Client: The target is a pyridoxamine 5'-phosphate oxidase family protein from Eubacteriales Family XIII. Incertae Sedis.

Target sequence: MKEIINFLEQNKFGNLATSADGQPYVRPFEYGFKTDDGVFFYTSDDKAVYSQLQSNPKASFCATDENLTYVQLTGDVKFTDDKKYKDMMIQNSRNASKIYQSADNPQFKVFYMPHGHAMMHKHEGGYVCDENF

Starting nanobody, numbered sequentially: QVQLQESGGGLVQAGGSLRLSCAASGSISSNKNNGWYRQAPGKQRELVAAIFTKGDTFYANSVKGRFTISRDNAANTVYLQMNSLKPEDTAVYYCNVFEKLGSGRTGEYWGQGTQVTVSS

The two are predicted to dock like this:
């Protein structure tokens, strides 16, 4: 898990997949950070991704580097109202800071994967790791 | 009703140390996140340090290496050890608890704050 998280810290931008009513959706997305409670992301409550996660709280995130190495995270999601995670997100993401300005913004929502499946695949040399968290 | 009370603030010279305490009265779930925030005059309240349910910690970049958060669950108390204090650390410091009560229920509590003033 440590190598996967180090990759995500170096390659924070990827794509988040969601689904609602059997229809898949995907959009660019930013990895936030990891704690012992899980892997954290952010969104706004006025975005389609928020409504999709409310109706079906399952997601997959994929980030890729210039060498075509990629990491994929898959799991259920939960939202949290604990402002500490929102404050950490503001500190860890320039984009979140610019969009929401503070953790007090009511549209600013933080969600996380408390558990799931993580994998890393290198384009050459094959599969590196595949683990549950 | 849970009430949080900060103590340990005061006036200190730059380079000095203070230890803040936050004692909780009442019952708090062991499934909780504790934090210290600060607010300087004319600025937004900012997260300084946090300790999460399983013991992970977070520190704002401005205080990393100087501040240490710790928790005594038996005493229902969280601490902030502040070393190598700088004038820019001058603020009112607030403790915060967020608890998870089960069935999606939560509780959030704030202390009233303690003033820390660091003279140059």
């Amino acid at each position: 898990m440590k190598e996967i998280i180090n990759f995500l810290e170096q390659n924070k931008f990827g794509n988040l997949a969601t689904s609602a009513d059997g229809q898949p959706y995907v959009r660019p997305f930013e990895y936030g950070f990891k704690t012992d409670d899980g892997v954290f992301f952010y969104t706004s409550d006025d975005k389609a991704v928020y409504s999709q996660l409310q109706s079906n709280p399952k997601a997959s995130f994929c980030a890729t580097d210039e060498n075509l190495t990629y990491v994929q995270l898959t799991g259920d999601v939960k939202f949290t109202d604990d402002k500490k995670y929102k404050d950490m997100m503001i500190q860890n993401s320039r984009n979140a800071s610019k969009i929401y300005q503070s953790a007090d913004n009511p549209q600013f929502k933080v969600f996380y994967m408390p558990h799931g499946h993580a994998m890393m695949h290198k384009h050459e040399g094959g599969y590196v790791c595949d683990e549950n968290f | 009703q849970v009430q949080l009370q900060e103590s340990g603030g005061g006036l200190v010279q730059a380079g000095g140390s203070l230890r803040l305490s936050c004692a909780a009265s009442g019952s708090i779930s062991s499934n909780k996140n504790n934090g210290w925030y600060r607010q300087a005059p004319g600025k937004q309240r900012e997260l300084v340090a946090a300790i999460f349910t399983k013991g992970d910690t977070f520190y704002a970049n401005s205080v990393k290496g100087r501040f240490t958060i710790s928790r005594d669950n038996a005493a229902n108390t969280v601490y902030l050890q502040m070393n190598s204090l700088k004038p820019e650390d001058t603020a009112v410091y607030y403790c915060n608890v967020f608890e998870k009560l089960g069935s999606g229920r939560t509780g959030e509590y704030w202390g009233q704050g303690t003033q820390v003033t660091v003279s140059s």

Consultant: All structures here, and every judgment that binding rises, falls or holds, come from computation rather than measurement.

Client: The binder's Asn33, in CDR1, hydrogen-bonds to the target's Asp82 and Tyr85. Would the p.Asn33His variant lose grip?

Consultant: Yes, its predicted grip loosens sharply, and no reliable bound arrangement emerges. A small amide can serve both partners, and the bulkier ring probably cannot match that geometry.

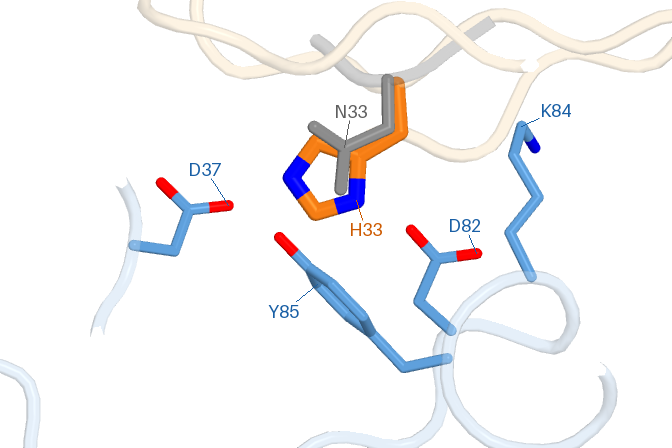
p.Asn33His beside target Asp82, Lys84 and Tyr85, with the old side chain gray, the new one orange and target residues blue. These views use one predicted model apiece and draw its polar contacts as dashes; the text goes by what most predictions agree on, which may be fewer bonds.

Client: Gly35, also in CDR1, grazes the target's Lys84. Does p.Gly35Arg bind more tightly than the running best?

Consultant: No, far less tightly in the prediction, with no dependable placement. Glycine has no side chain, so arginine may crowd the space beside Lys84 while adding a repelling positive charge.

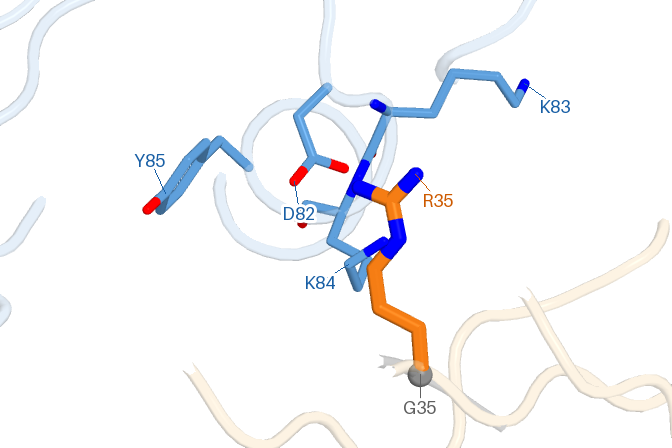
p.Gly35Arg laid onto the earlier pose, near target Asp82, Lys83, Lys84 and Tyr85.

Client: In CDR2, Asp56 rests against the target's Asp36 and hydrogen-bonds to its backbone, despite their like charges. Phe58 lies against target Met88 and Gln91. How would p.Asp56Thr + p.Phe58Tyr fare?

Consultant: Likely far worse than the running best, and its position on the target is uncertain. Threonine may miss the backbone bond, or tyrosine's hydroxyl may fit poorly near Met88. I cannot separate the two.

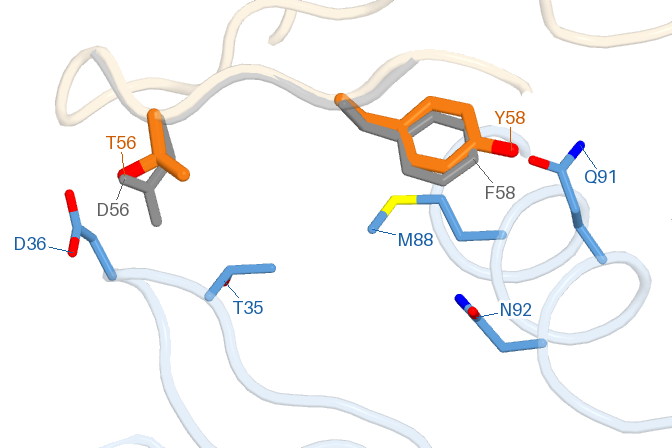
p.Asp56Thr + p.Phe58Tyr laid onto the earlier pose, near target Asp36, Met88 and Gln91.

Client: Phe52, in CDR2, sits against Tyr85 and Met88 on a target helix. Is p.Phe52Trp an improvement?

Consultant: No, a predicted regression, without a trustworthy pose. Tryptophan suits hydrophobic neighbors in principle, but its double ring may be too large here.

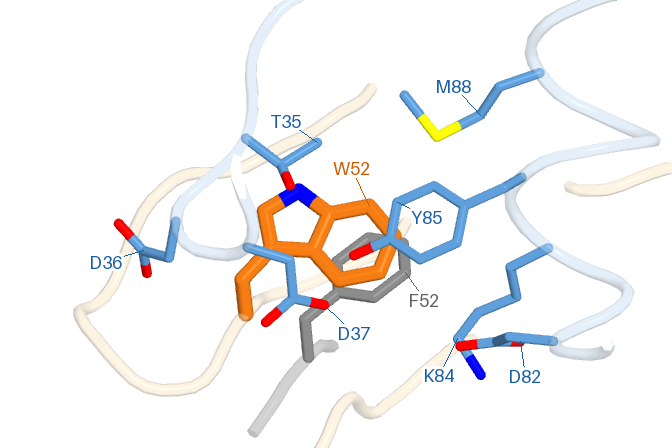
p.Phe52Trp near target Thr35, Lys84, Tyr85 and Met88.

Client: Asn96, in CDR3, hydrogen-bonds to the target's Lys84. Would you keep p.Asn96Tyr or drop it?

Consultant: Drop it; predicted binding suffers badly, and the complex is poorly defined. Asparagine offers lysine an oxygen at short reach, whereas tyrosine probably overshoots and crowds it.

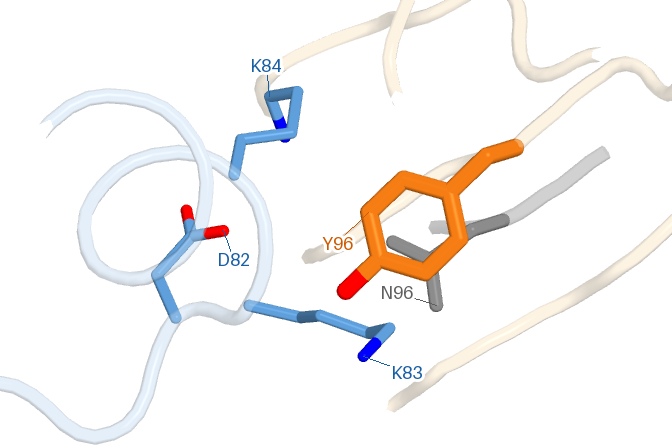
p.Asn96Tyr near target Asp82, Lys83 and Lys84.

Client: Back to Asp56, on the target's Asp36, and Phe58, on Met88 and Gln91. Would p.Asp56Arg + p.Phe58Leu lose grip?

Consultant: Yes, the modelled grip loosens greatly, leaving no credible pose. Arginine looks complementary to Asp36, but it may forfeit the backbone bond, and leucine offers less surface than phenylalanine. Either could be responsible.

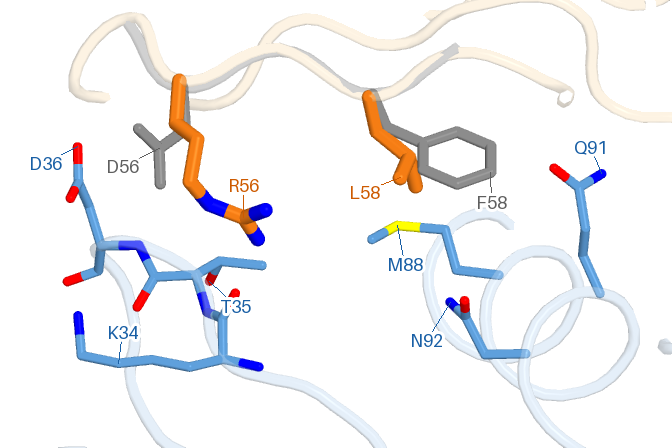
p.Asp56Arg + p.Phe58Leu laid onto the earlier pose, near target Asp36, Met88 and Gln91.

Client: Phe98, in CDR3, leans on the target's loop residues Asp81 and Asp82. Does p.Phe98Tyr bind more tightly?

Consultant: Yes, more tightly as predicted, and it becomes the running best. Tyr98 touches the same two aspartates. Its hydroxyl may suit that polar setting better, though no new hydrogen bond appears to explain the gain.

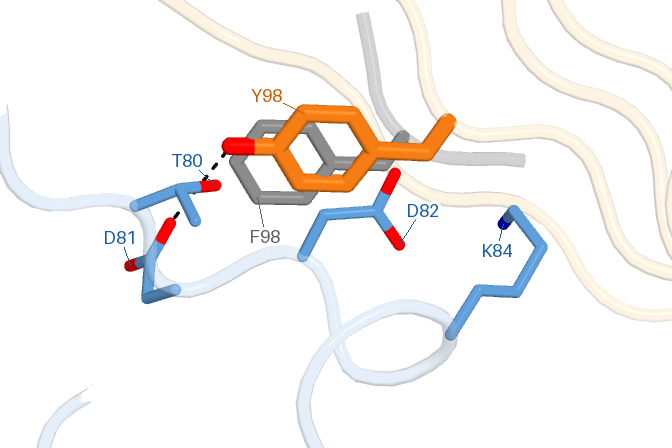
p.Phe98Tyr near target Thr80, Asp81, Asp82 and Lys84.

Client: With Tyr98 carried forward, how would p.Phe52Ser fare, replacing the ring against target Tyr85 and Met88?

Consultant: Likely much worse than the running best, with no settled binding mode. Small, polar serine presumably leaves that hydrophobic patch uncovered.

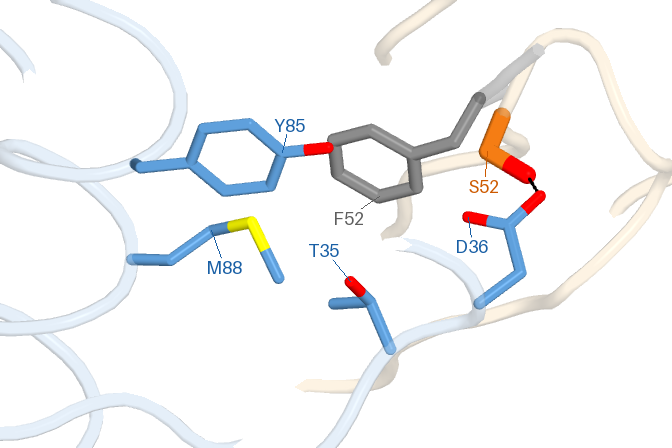
p.Phe52Ser near target Thr35, Asp36, Tyr85 and Met88.

Client: Phe52 and Phe58 share the target's Met88, and touch Tyr85 and Gln91 respectively. Is p.Phe52Leu + p.Phe58Leu an improvement?

Consultant: No, a large computed regression, and the binder cannot be placed reliably. Shrinking both side chains may strip too much cover from Met88. That doesn't tell us how either leucine behaves alone.

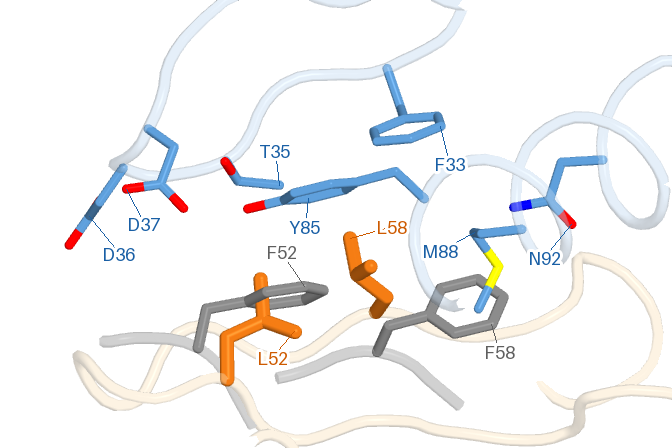
p.Phe52Leu + p.Phe58Leu near target Thr35, Tyr85, Met88 and Asn92.

Client: What about p.Phe52His, again at the contact with target Tyr85 and Met88? Keep or drop?

Consultant: Drop it; binding is expected to suffer heavily, and the pose is doubtful. Histidine keeps a flat ring, but its polar nitrogens probably make it a poor partner for this patch.

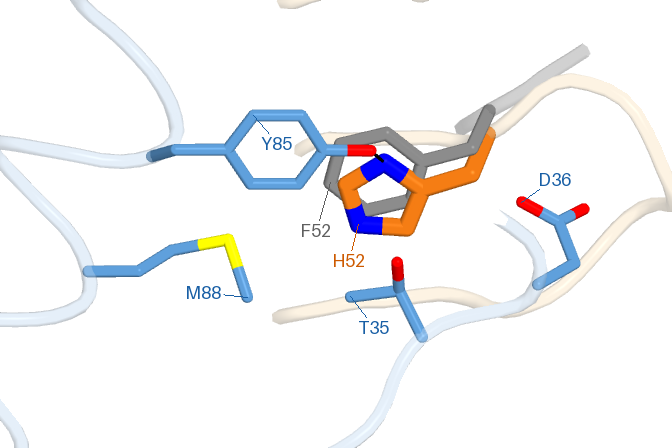
p.Phe52His near target Thr35, Asp36, Tyr85 and Met88.

Client: Would p.Asn96Trp, replacing the amide that bonds to the target's Lys84, lose grip?

Consultant: Yes, the predicted loss is severe, with no convincing complex. Tryptophan has no side-chain oxygen to accept that bond. Both aromatics tried here do badly, which suggests space is tight.

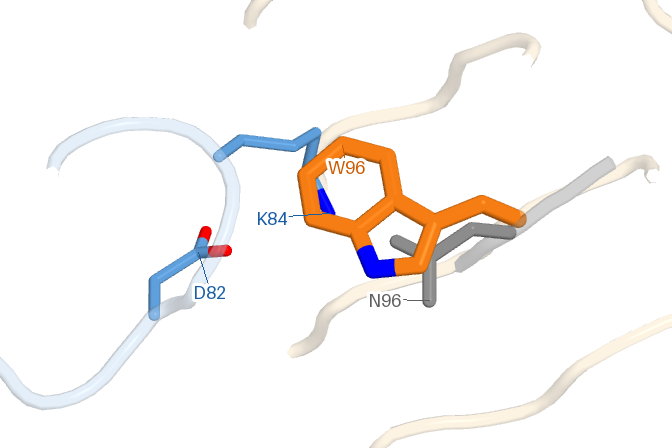
p.Asn96Trp laid onto the earlier pose, near target Asp82 and Lys84.

Client: p.Phe52Tyr adds a hydroxyl to the ring touching target Tyr85 and Met88. Does it bind more tightly?

Consultant: No, it is predicted to bind far less tightly, and its placement is unresolved. The hydroxyl may be crowded or buried without a partner. The substitution that helps at binder position 98 evidently doesn't transfer to this more hydrophobic setting.

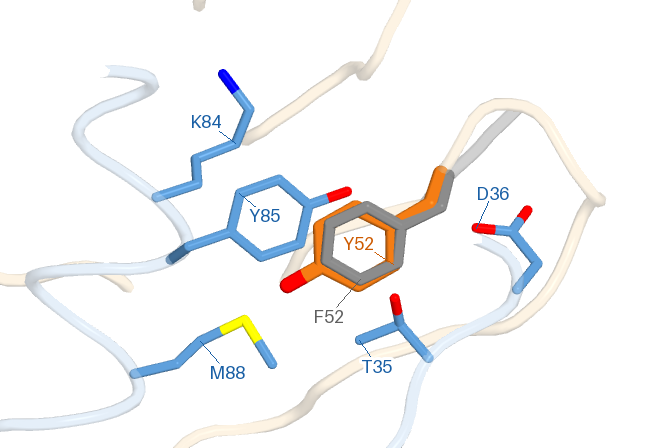
p.Phe52Tyr laid onto the earlier pose, near target Thr35, Tyr85 and Met88.

Client: Lys54, in CDR2, rests on the target's Asp36. How would p.Lys54Arg fare?

Consultant: Likely far worse than the running best. Arg54 still touches Asp36 and keeps the positive charge, so the contacts don't explain the drop.

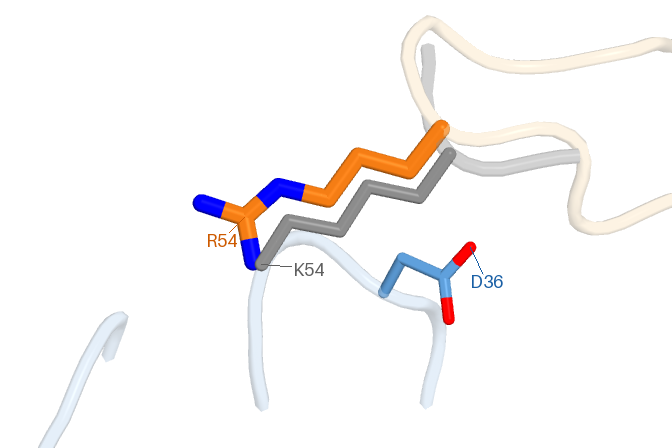
p.Lys54Arg beside target Asp36.

Client: Gly35 just brushes the target's Lys84, and Thr53, in CDR2, has no consistent target contact. Is p.Gly35Glu + p.Thr53Lys an improvement?

Consultant: No, a steep predicted regression, with no dependable pose. The charges look well matched, glutamate near Lys84 and lysine near the target's Asp36 and Asp37. Given the arginine result, binder position 35 may lack room for a long side chain of either charge, but Lys53 could also contribute.

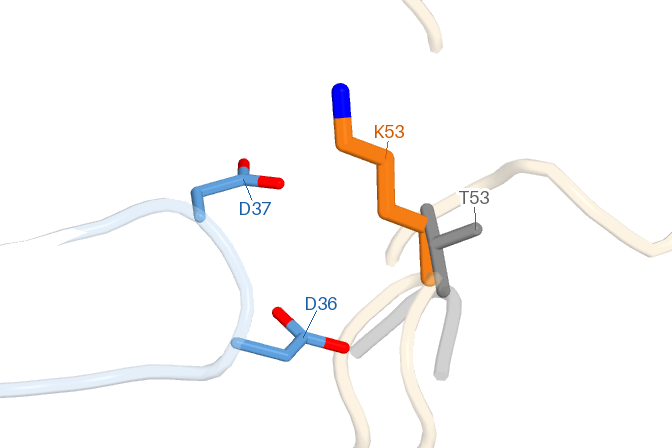
p.Thr53Lys laid onto the earlier pose, near target Asp36 and Asp37.

Client: Take Thr53 alone, with no lasting hold on the target. Would you keep p.Thr53Ser or drop it?

Consultant: Keep it; predicted binding improves, making this the running best. Ser53 lightly touches the target's Asp37. Losing a methyl group may let CDR2 settle more comfortably, though so faint a contact is a thin explanation.

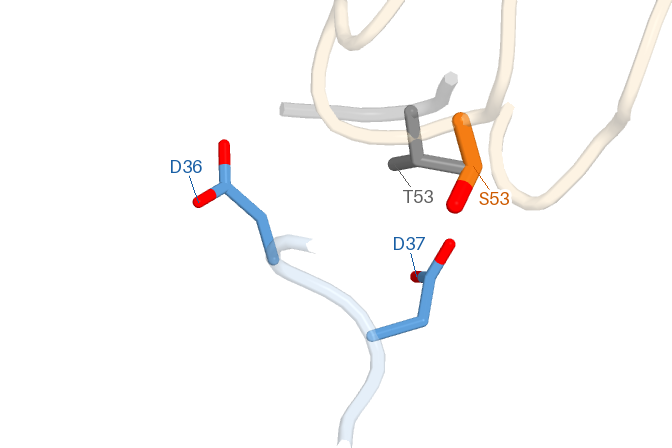
p.Thr53Ser near target Asp36 and Asp37.

Client: In that design, Asn34 in CDR1 skims the target's Lys84, while Phe52 contacts Lys84, Tyr85 and Met88. Would p.Asn34Asp + p.Phe52Leu lose grip?

Consultant: No, its predicted grip tightens, and both substitutions join the running best. Asp34 still only skims Lys84, though its negative charge may attract the lysine. Leu52 keeps Tyr85, gives up Lys84 and Met88, and gains target Thr35.

Neither substitution can take the credit alone. Unlike the earlier double-leucine variant, this one retains Phe58 on Met88, which may be why leucine is tolerated, although Asp34 and Ser53 also differ.

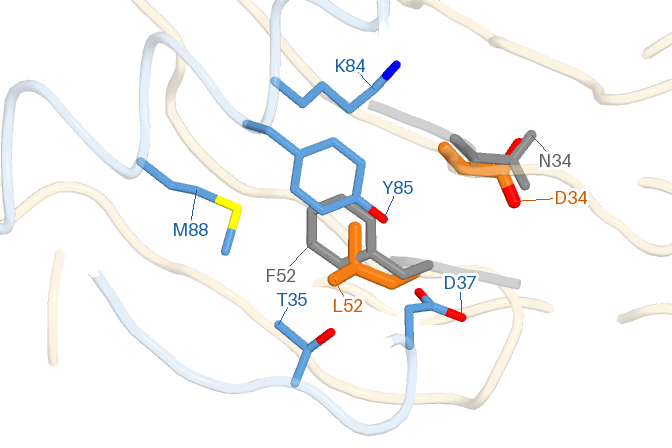
p.Asn34Asp + p.Phe52Leu near target Thr35, Lys84, Tyr85 and Met88.

Client: Ser103, in CDR3, makes no regular contact with the target. Does p.Ser103Gly bind more tightly?

Consultant: No, about as tightly in the prediction, so Ser103 stays. Gly103 makes no regular contact either, which probably explains the indifference.

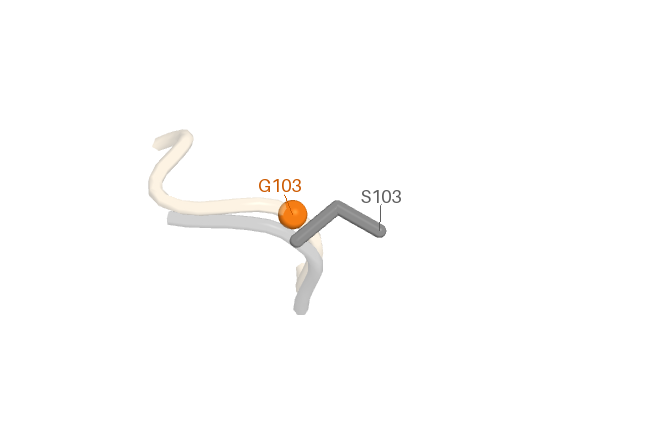
p.Ser103Gly, with no target residue close enough to be drawn.

Client: Which design comes out best overall?

Consultant: The one carrying p.Asn34Asp + p.Phe52Leu + p.Thr53Ser + p.Phe98Tyr. It is predicted to bind far better than the starting nanobody, with a confidently modelled interface.

Final sequence: QVQLQESGGGLVQAGGSLRLSCAASGSISSNKNDGWYRQAPGKQRELVAAILSKGDTFYANSVKGRFTISRDNAANTVYLQMNSLKPEDTAVYYCNVYEKLGSGRTGEYWGQGTQVTVSS

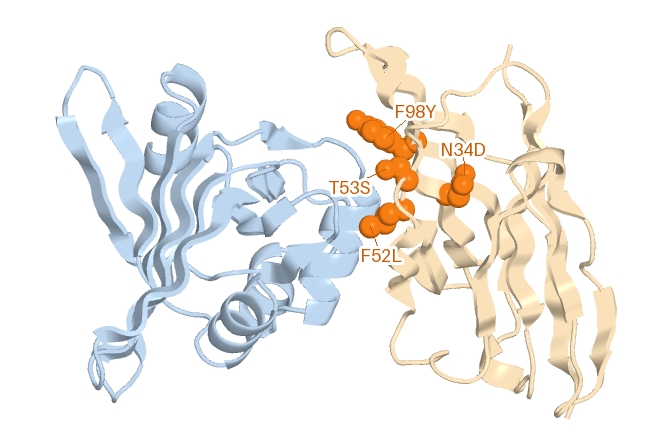
The whole final complex, with the target pale blue, the binder pale orange and side chains that differ from the start as orange spheres.

Client: So what does this target want from a binder?

Consultant: The predictions favor compact polar side chains around the target's Asp82, Lys84 and Tyr85. Binder Asn33 hydrogen-bonds to Asp82 and Tyr85, and through its backbone to Lys84. Asn96 also bonds to Lys84, and Gly35 probably leaves it room. Framework Tyr37 and Leu47 lie against that lysine and Asp87, with Tyr37 bonding to the aspartate, though neither position is varied here.

Hydrophobic cover is favored farther along the helix: binder Leu52 on target Tyr85 and Thr35, and Phe58 on Met88 and Gln91. In the final model, the binder's Asn61 and the backbone of Tyr59 also bond to Gln91, and its Lys100 bonds to target Tyr112.

At the acidic loops, the predictions favor binder Tyr98 against Asp81 and Asp82, Ser53 near Asp37, and Lys54 and Asp56 against Asp36. The case for Asp34, Leu52, Asp56 and Phe58 rests on paired substitutions, so their individual importance is less certain.

On the binder, the predictions argue against larger side chains at 33, 35 and 96, polar or oversized ones at 52, arginine at 54, and shrinking both 52 and 58 together. Matching charge alone is a poor guide here; fit and existing hydrogen bonds appear to matter more.